Mutating a nanobody against an LL-H family phage holin

The starting design is a nanobody that rests against a helical surface and adjoining loops of a phage holin from the LL-H family. All structures and binding effects described here are computed, and only experiments could confirm them.

Target sequence: MEMEPWLQTLLTILGTILASSGFWAYIQERSKRKAAENKHNNLETQMLIGLAHDRIIYLGMAYIERGYITQDEYENLYEYLYKPYEKLGGNGSAKRIMTEVDQLAIHKSTYNA

Starting nanobody: QVQLVESGGGLVQAGDSLRLACAASGITVEDSARGWFRQAPGKEREYIARILSLTGVTYYADSVKGRYTISRDNAKNTAYLQMNSLKPEDTANYYCAAKDTRRKGKPSDEFDYWGQGTQVTVSS

Here is the predicted structure of the unmutated complex.
Amino acid sequence: MEMEPWLQTLLTILGTILASSGFWAYIQERSKRKAAENKHNNLETQMLIGLAHDRIIYLGMAYIERGYITQDEYENLYEYLYKPYEKLGGNGSAKRIMTEVDQLAIHKSTYNA
Amino acid sequence: QVQLVESGGGLVQAGDSLRLACAASGITVEDSARGWFRQAPGKEREYIARILSLTGVTYYADSVKGRYTISRDNAKNTAYLQMNSLKPEDTANYYCAAKDTRRKGKPSDEFDYWGQGTQVTVSS
Repeated sequence: MEMEPWLQTLLTILGTILASSGFWAYIQERSKRKAAENKHNNLETQMLIGLAHDRIIYLGMAYIERGYITQDEYENLYEYLYKPYEKLGGNGSAKRIMTEVDQLAIHKSTYNA
Repeated sequence: QVQLVESGGGLVQAGDSLRLACAASGITVEDSARGWFRQAPGKEREYIARILSLTGVTYYADSVKGRYTISRDNAKNTAYLQMNSLKPEDTANYYCAAKDTRRKGKPSDEFDYWGQGTQVTVSS
């Protein structure tokens, strides 16, 4: 089956236009938008890591100076601060502080006595 | 495997001093909190002191505060308990313990490794 020459030419022109004009411009713009979104998310994550790091150090040092921790205090520090911090890629001094906090005596609530 | 060996126990007079040592193998003082406990016959085991692995901060039970001192020697991988102004009520079997800080975990009063104990007897 022979294709009409005008149809073959038309398909070639359409393929060239799609490959070199609107299609590639769309792909480039999508790529640029994704890159900008990733950079913004990375900066937000870095800020959250930094804030959590500071809070973990502050609380952890206070508990170490006091010499004990309660279960409620540990849950707040570990479950709500350190665990998310670690999952976001946090490391360093906050990990060392949690290691020391894990060695503290656990005080029970006095209102149960 | 991890082993803790206490030494330095014995019979002393009231008012005397005594130094216990706890030599460890299989774990270092930098990787573990060290603690001392005691148990008199017919009584529950009593916490005495602990020393943190990284900072070396020390804590004491009220019953011995001011009389006992925990310390460590990193080079000898040994923890010490200096006991001063001993009283007959300090008579007990003294245990060294270590809590492995390389384990991820939740807070626990449980120590992971225990020594065999050394007897301290204080006579009137």

Numbering runs sequentially along each chain, not by an antibody scheme. The binder's CDR2 gathers around target Glu100 and Gln103. Leu52 lies against both, Ser53 hydrogen bonds to Gln103, and Thr55 and the Leu54 backbone hydrogen bond to Glu100. Binder Arg50 and, from CDR1, Ala33 also meet Gln103, while Tyr59 reaches target Ile64, Gly67 and Leu104. CDR3 makes more scattered contacts, including some with target Tyr74, Asp102 and Ile106. Every mutation below is in the binder, and each variant is built on and compared with the best design so far.

1. T55S, in CDR2, gives higher predicted affinity and is carried forward. Serine keeps both the backbone and side-chain hydrogen bonds to target Glu100, while shedding threonine's methyl group and its packing against that residue. Binder Lys104 also loses a salt bridge to target Glu86. The hydroxyl appears sufficient here, although these contact changes do not explain the gain.

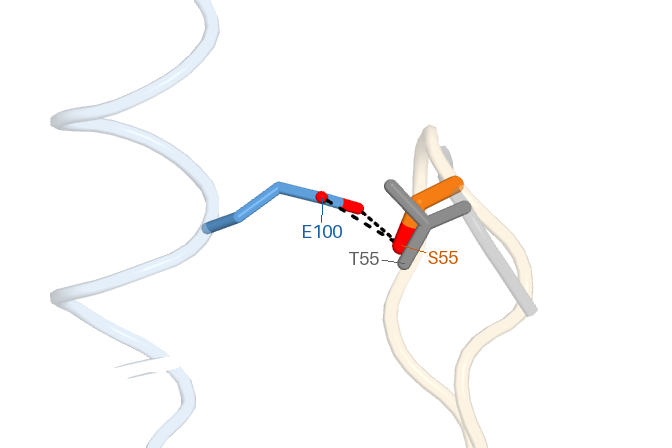
T55S beside target Glu100, with the old side chain in gray, the new one in orange and the target in blue. Only one of the repeated predictions is pictured each time, with dashes for its possible hydrogen bonds; the text goes by what most predictions agree on, which may be fewer bonds.

2. With L54H, in CDR2, predicted affinity is lower, so leucine stays. The backbone hydrogen bond to target Glu100 survives, but histidine loses leucine's packing against Arg96, Thr99 and Glu100. These polar residues have carbon-rich portions, which a branched aliphatic side chain probably covers better than a flat, polar ring.

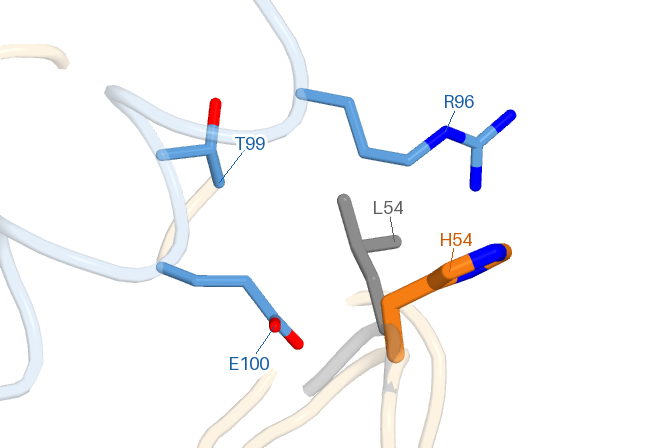
L54H with target Arg96, Thr99 and Glu100.

3. S53M/Y59I changes two CDR2 residues, and predicted affinity is much lower. Methionine retains the backbone hydrogen bond to target Gln103 but loses the one made by serine's hydroxyl. Isoleucine still touches target Gly67, but lacks tyrosine's hydrogen bond to the Ile64 backbone and its contact with Leu104. Elsewhere, binder Leu54 leaves target Arg96, and binder Val29, Ser32 and Arg50 gain hydrogen bonds. Either lost hydroxyl could matter, and neither mutation is kept.

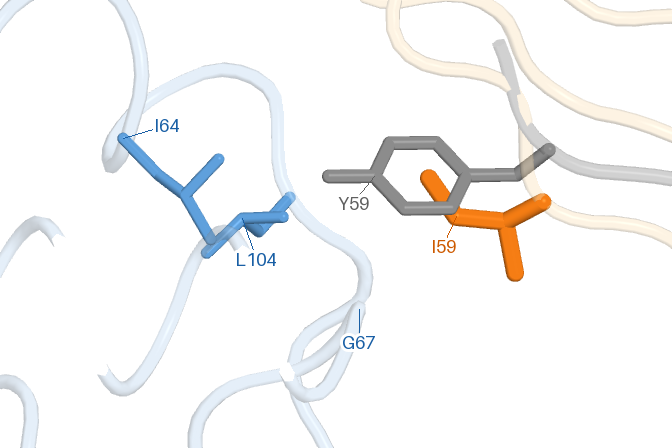
Y59I with target Ile64, Gly67 and Leu104.

4. I51Q, in CDR2, leaves predicted affinity about the same and is not adopted. Both isoleucine and glutamine only graze target Gln103, which probably explains why a change in polarity matters so little.

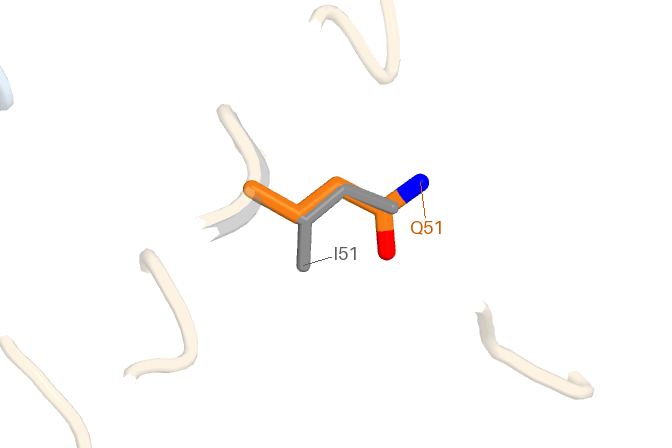
I51Q, with no target residue near enough to be drawn.

5. For the CDR2 pair S53Q/S55R, predicted affinity is far lower, and both serines stay. Gln53 preserves both kinds of hydrogen bond to target Gln103, while Arg55 trades serine's hydrogen bonds to target Glu100 for a salt bridge. Between them, binder Leu54 loses its contact with target Thr99 and its backbone bond to Glu100, although CDR3 gains contacts. The longer side chains may unseat the loop, at a cost that complementary charge does not repay.

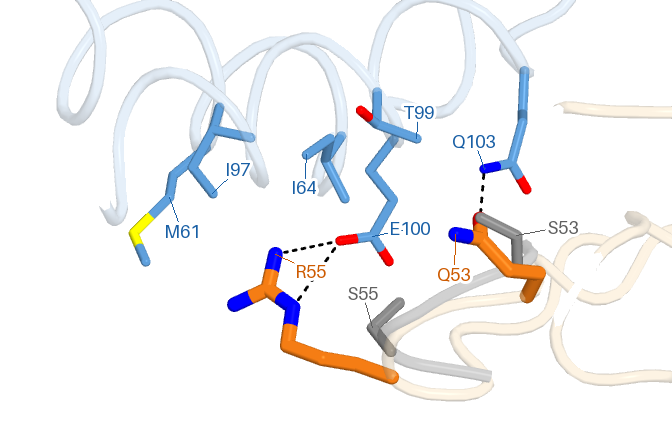
S53Q/S55R among target Met61, Ile64, Ile97, Thr99, Glu100 and Gln103.

6. D109W, in CDR3, makes no appreciable difference to predicted affinity, so aspartate remains. In the best design so far, Asp109 rests against target Ile106. Tryptophan does likewise, while binder Pro107 loses its own contact with Ile106. The large ring seems to bring no net benefit.

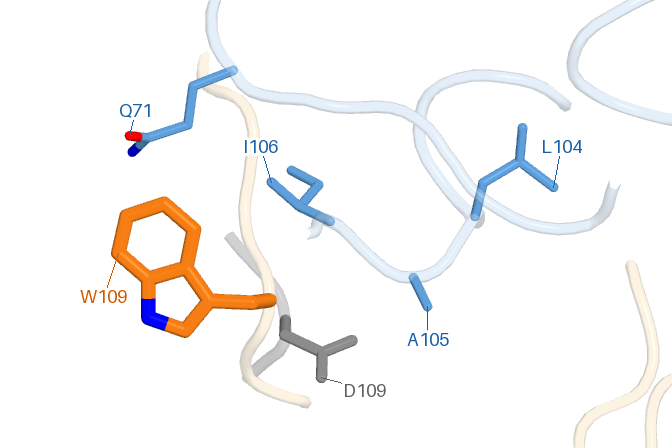
D109W with target Gln71, Leu104, Ala105 and Ile106.

7. Back in CDR2, S55N yields much lower predicted affinity and is discarded. Asparagine touches target Glu100 but makes neither of serine's hydrogen bonds to it. An amide can donate to a carboxylate in principle, so the likely problem is geometry: its donor lies farther from the backbone than serine's hydroxyl does.

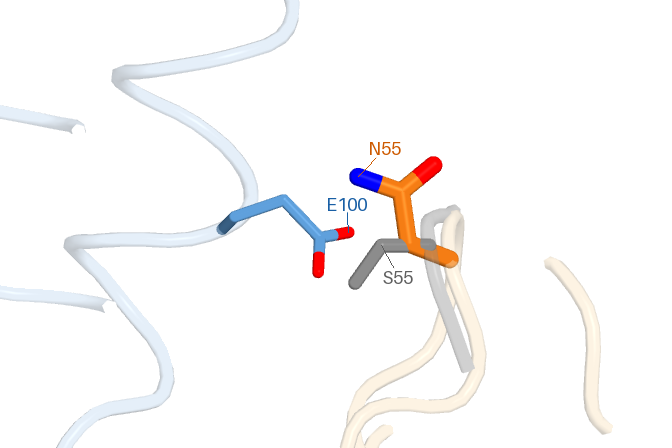
S55N beside target Glu100.

8. After L52G, also in CDR2, predicted affinity is far lower, and leucine is retained. Leu52 lies against both target Glu100 and Gln103, and glycine has no side chain to fill that space. The variant cannot be placed reliably on the target, so its contacts are unknown. Lost packing and a looser loop are both plausible causes.

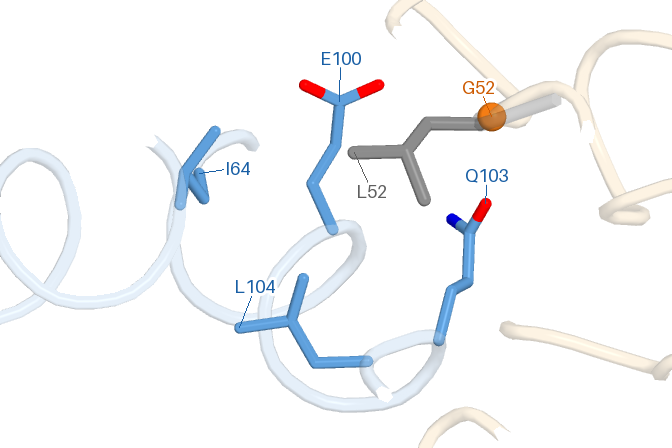
L52G laid onto the earlier design's pose, with target Ile64, Glu100, Gln103 and Leu104.

9. R50W, at the start of CDR2, results in lower predicted affinity and is set aside. Tryptophan preserves the hydrogen bond to the backbone of target Gln103 but gives up arginine's contact with Ala105. That loss may contribute, or the bulky, rigid ring may fit less comfortably than a flexible chain.

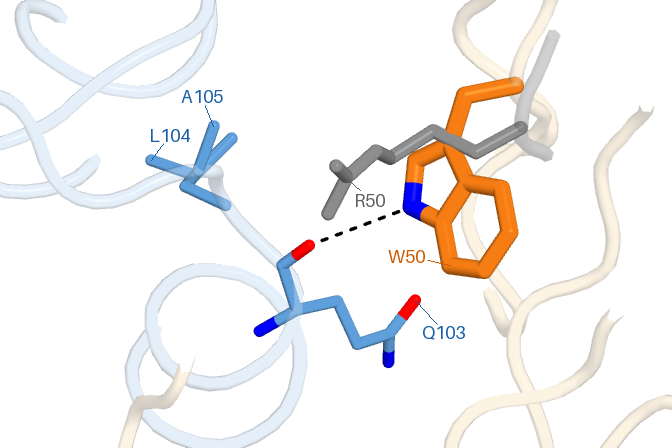
R50W with target Gln103, Leu104 and Ala105.

10. The CDR2 variant S53D has much lower predicted affinity, so serine stays. The backbone hydrogen bond to target Gln103 persists, but the side-chain bond disappears, and binder Leu54 loses touch with target Thr99. Charged aspartate cannot donate a hydrogen bond as serine can, and it may also be repelled by nearby target Glu100.

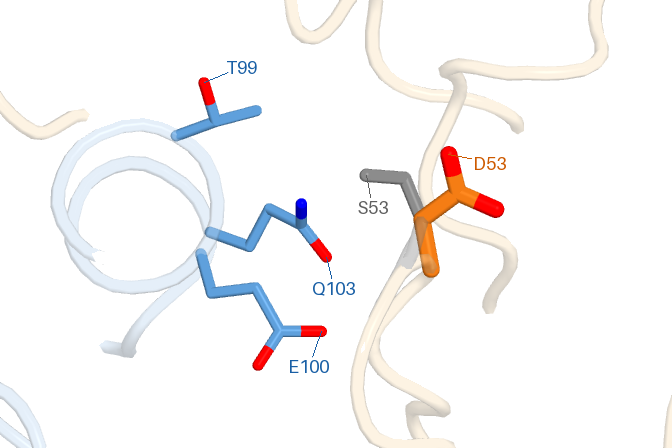
S53D with target Thr99, Glu100 and Gln103.

11. S53Y/S55Y puts two aromatic rings into CDR2, and predicted affinity is far lower. The serines, which are retained, hydrogen bond to target Gln103 and Glu100, whereas no dependable binding arrangement emerges for the tyrosines. Tyrosine also has a hydroxyl, but probably holds it too far out to serve the same role. The effects of the two mutations cannot be separated.

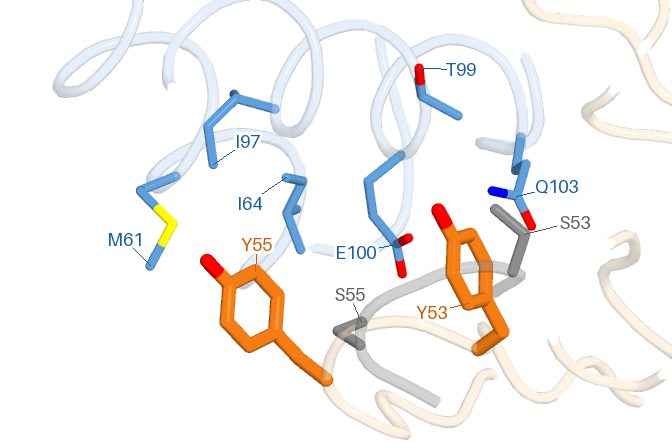
S53Y/S55Y among target Met61, Ile64, Ile97, Thr99, Glu100 and Gln103.

12. With A33F/R50L, spanning CDR1 and CDR2, predicted affinity is much lower, and the pair is dropped. Ala33 sits against target Gln103, while Arg50 bonds to that residue's backbone and touches Ala105. How the variant sits is uncertain. Phenylalanine may crowd Gln103, and leucine's side chain cannot hydrogen bond, so either could be responsible.

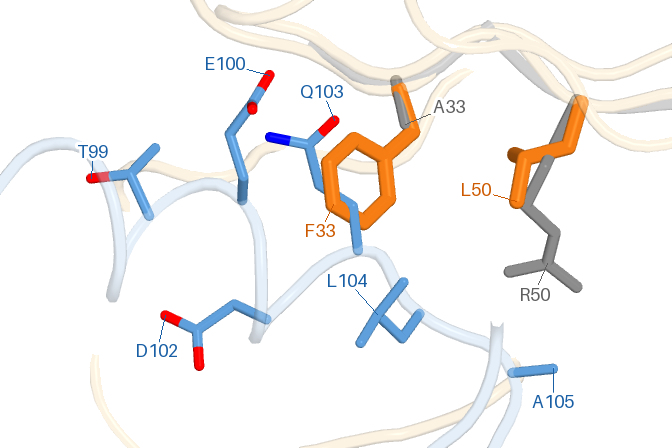
A33F/R50L laid onto the earlier design's pose, with target Thr99, Glu100, Asp102, Gln103, Leu104 and Ala105.

13. K106G, in CDR3, brings higher predicted affinity and joins T55S in the best design so far. Lysine only brushes target Tyr74, and glycine is scarcely in contact with Tyr74 and Asp102. The new interactions come from its neighbours: binder Pro107 settles against target Ile69 and Asp102, and binder Asp109 hydrogen bonds to the backbone of target Ile106. Glycine's backbone freedom may let the loop lie closer.

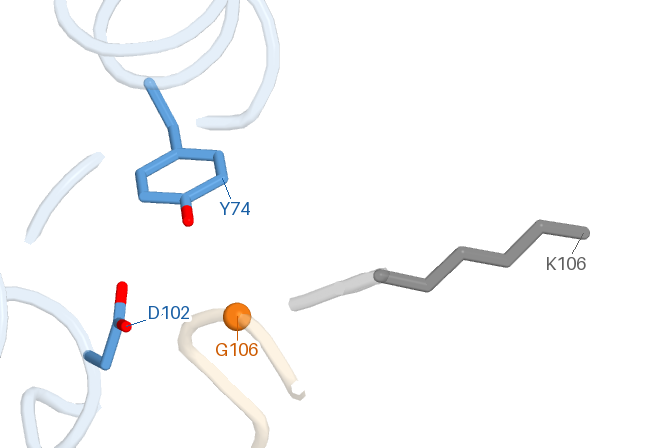
K106G with target Tyr74 and Asp102, the old binder laid onto the new pose.

14. K104R/G105P, in CDR3, leaves predicted affinity essentially unchanged and is not kept. At this stage Lys104 hydrogen bonds to target Tyr78. Arginine instead bonds to Tyr74, lies against Tyr78 and Asp102, and forms a salt bridge with Asp102. Binder position 105 stays at the margin of the interface. The gains may be offset as binder Thr101 and Pro107 lose contact with target Thr99 and Asp102, respectively.

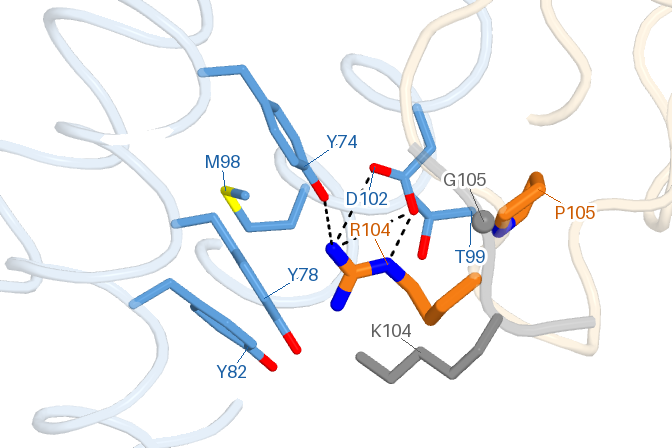
K104R/G105P among target Tyr74, Tyr78, Tyr82, Met98, Thr99 and Asp102.

15. R50H/S108G alters CDR2 and CDR3, and predicted affinity is higher, so both mutations are carried forward. Histidine keeps the hydrogen bond to the backbone of target Gln103 but, like tryptophan, loses the Ala105 contact. Ser108 only skims the target, whereas Gly108 makes a backbone-to-backbone hydrogen bond with target Leu104. Meanwhile, binder Pro107 leaves target Asp102, and binder Asp109 loses its bond to target Ile106. The new backbone pairing or the compact histidine may outweigh these losses, but neither mutation is tested alone.

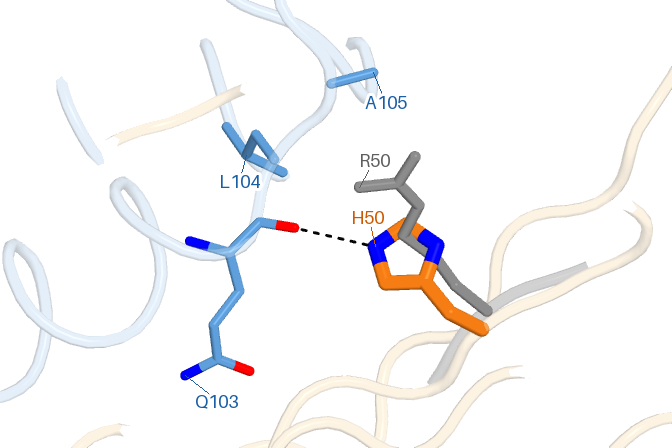
R50H with target Gln103, Leu104 and Ala105.

16. With S55K, in CDR2, predicted affinity is lower, and serine remains. Lysine keeps the backbone hydrogen bond to target Glu100 but loses the side-chain bond and forms no salt bridge in its place. Binder Leu54 also loses its backbone bond to Glu100. A well-placed hydroxyl seems to suit this glutamate better than an opposite charge on a long chain.

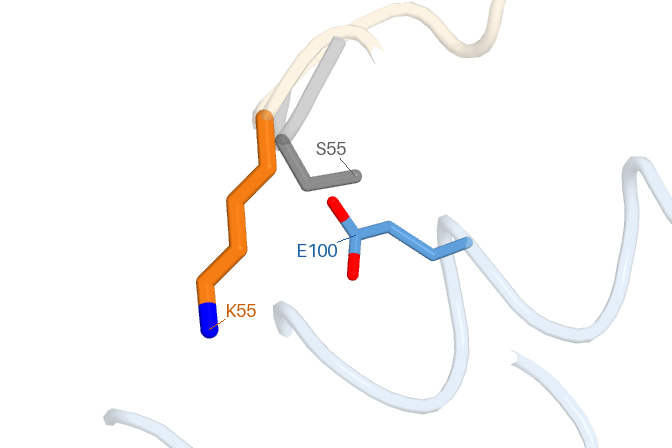
S55K beside target Glu100.

The best design overall is variant 15, which carries R50H/T55S/K106G/S108G. Its predicted affinity is much higher than that of the starting design, and its interface is modelled with confidence.

Final nanobody: QVQLVESGGGLVQAGDSLRLACAASGITVEDSARGWFRQAPGKEREYIAHILSLSGVTYYADSVKGRYTISRDNAKNTAYLQMNSLKPEDTANYYCAAKDTRRKGGPGDEFDYWGQGTQVTVSS

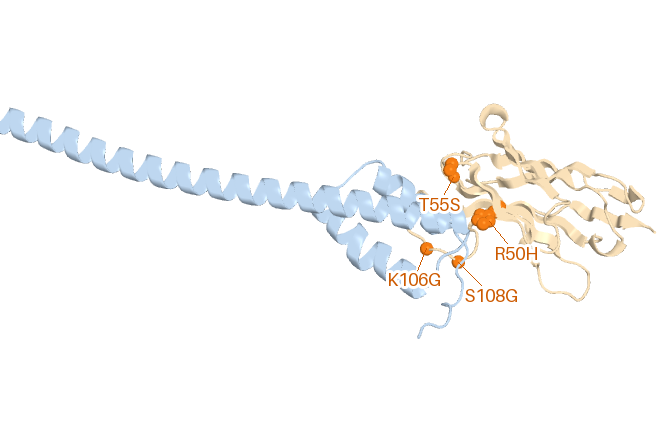
The whole final complex, with the target in pale blue, the binder in pale orange and the side chains that differ from the start as orange spheres.

The predictions favor a binder that fits closely around target Glu100 and Gln103. Serines at binder positions 53 and 55 supply short hydrogen-bonding side chains, and leucines at 52 and 54 supply aliphatic packing. Position 50 appears to suit a side chain that can bond to the Gln103 backbone, such as histidine or arginine, though tryptophan fares worse. Small Ala33 and aromatic Tyr59 complete this surface, but the evidence for them comes only from paired mutations.

In CDR3, the predictions favor glycine at 106 and, together with His50, at 108. In that arrangement binder Pro107 rests against target Ile69 and Tyr74, Gly108 pairs with the backbone of target Leu104, and binder Lys104 forms a salt bridge with target Asp102. Extra bulk at binder position 109 offers no predicted gain. The main changes to avoid are replacing either CDR2 leucine with a residue that loses its packing, and putting long, bulky or charged side chains at 53 or 55, where even asparagine at 55 carries a large predicted cost.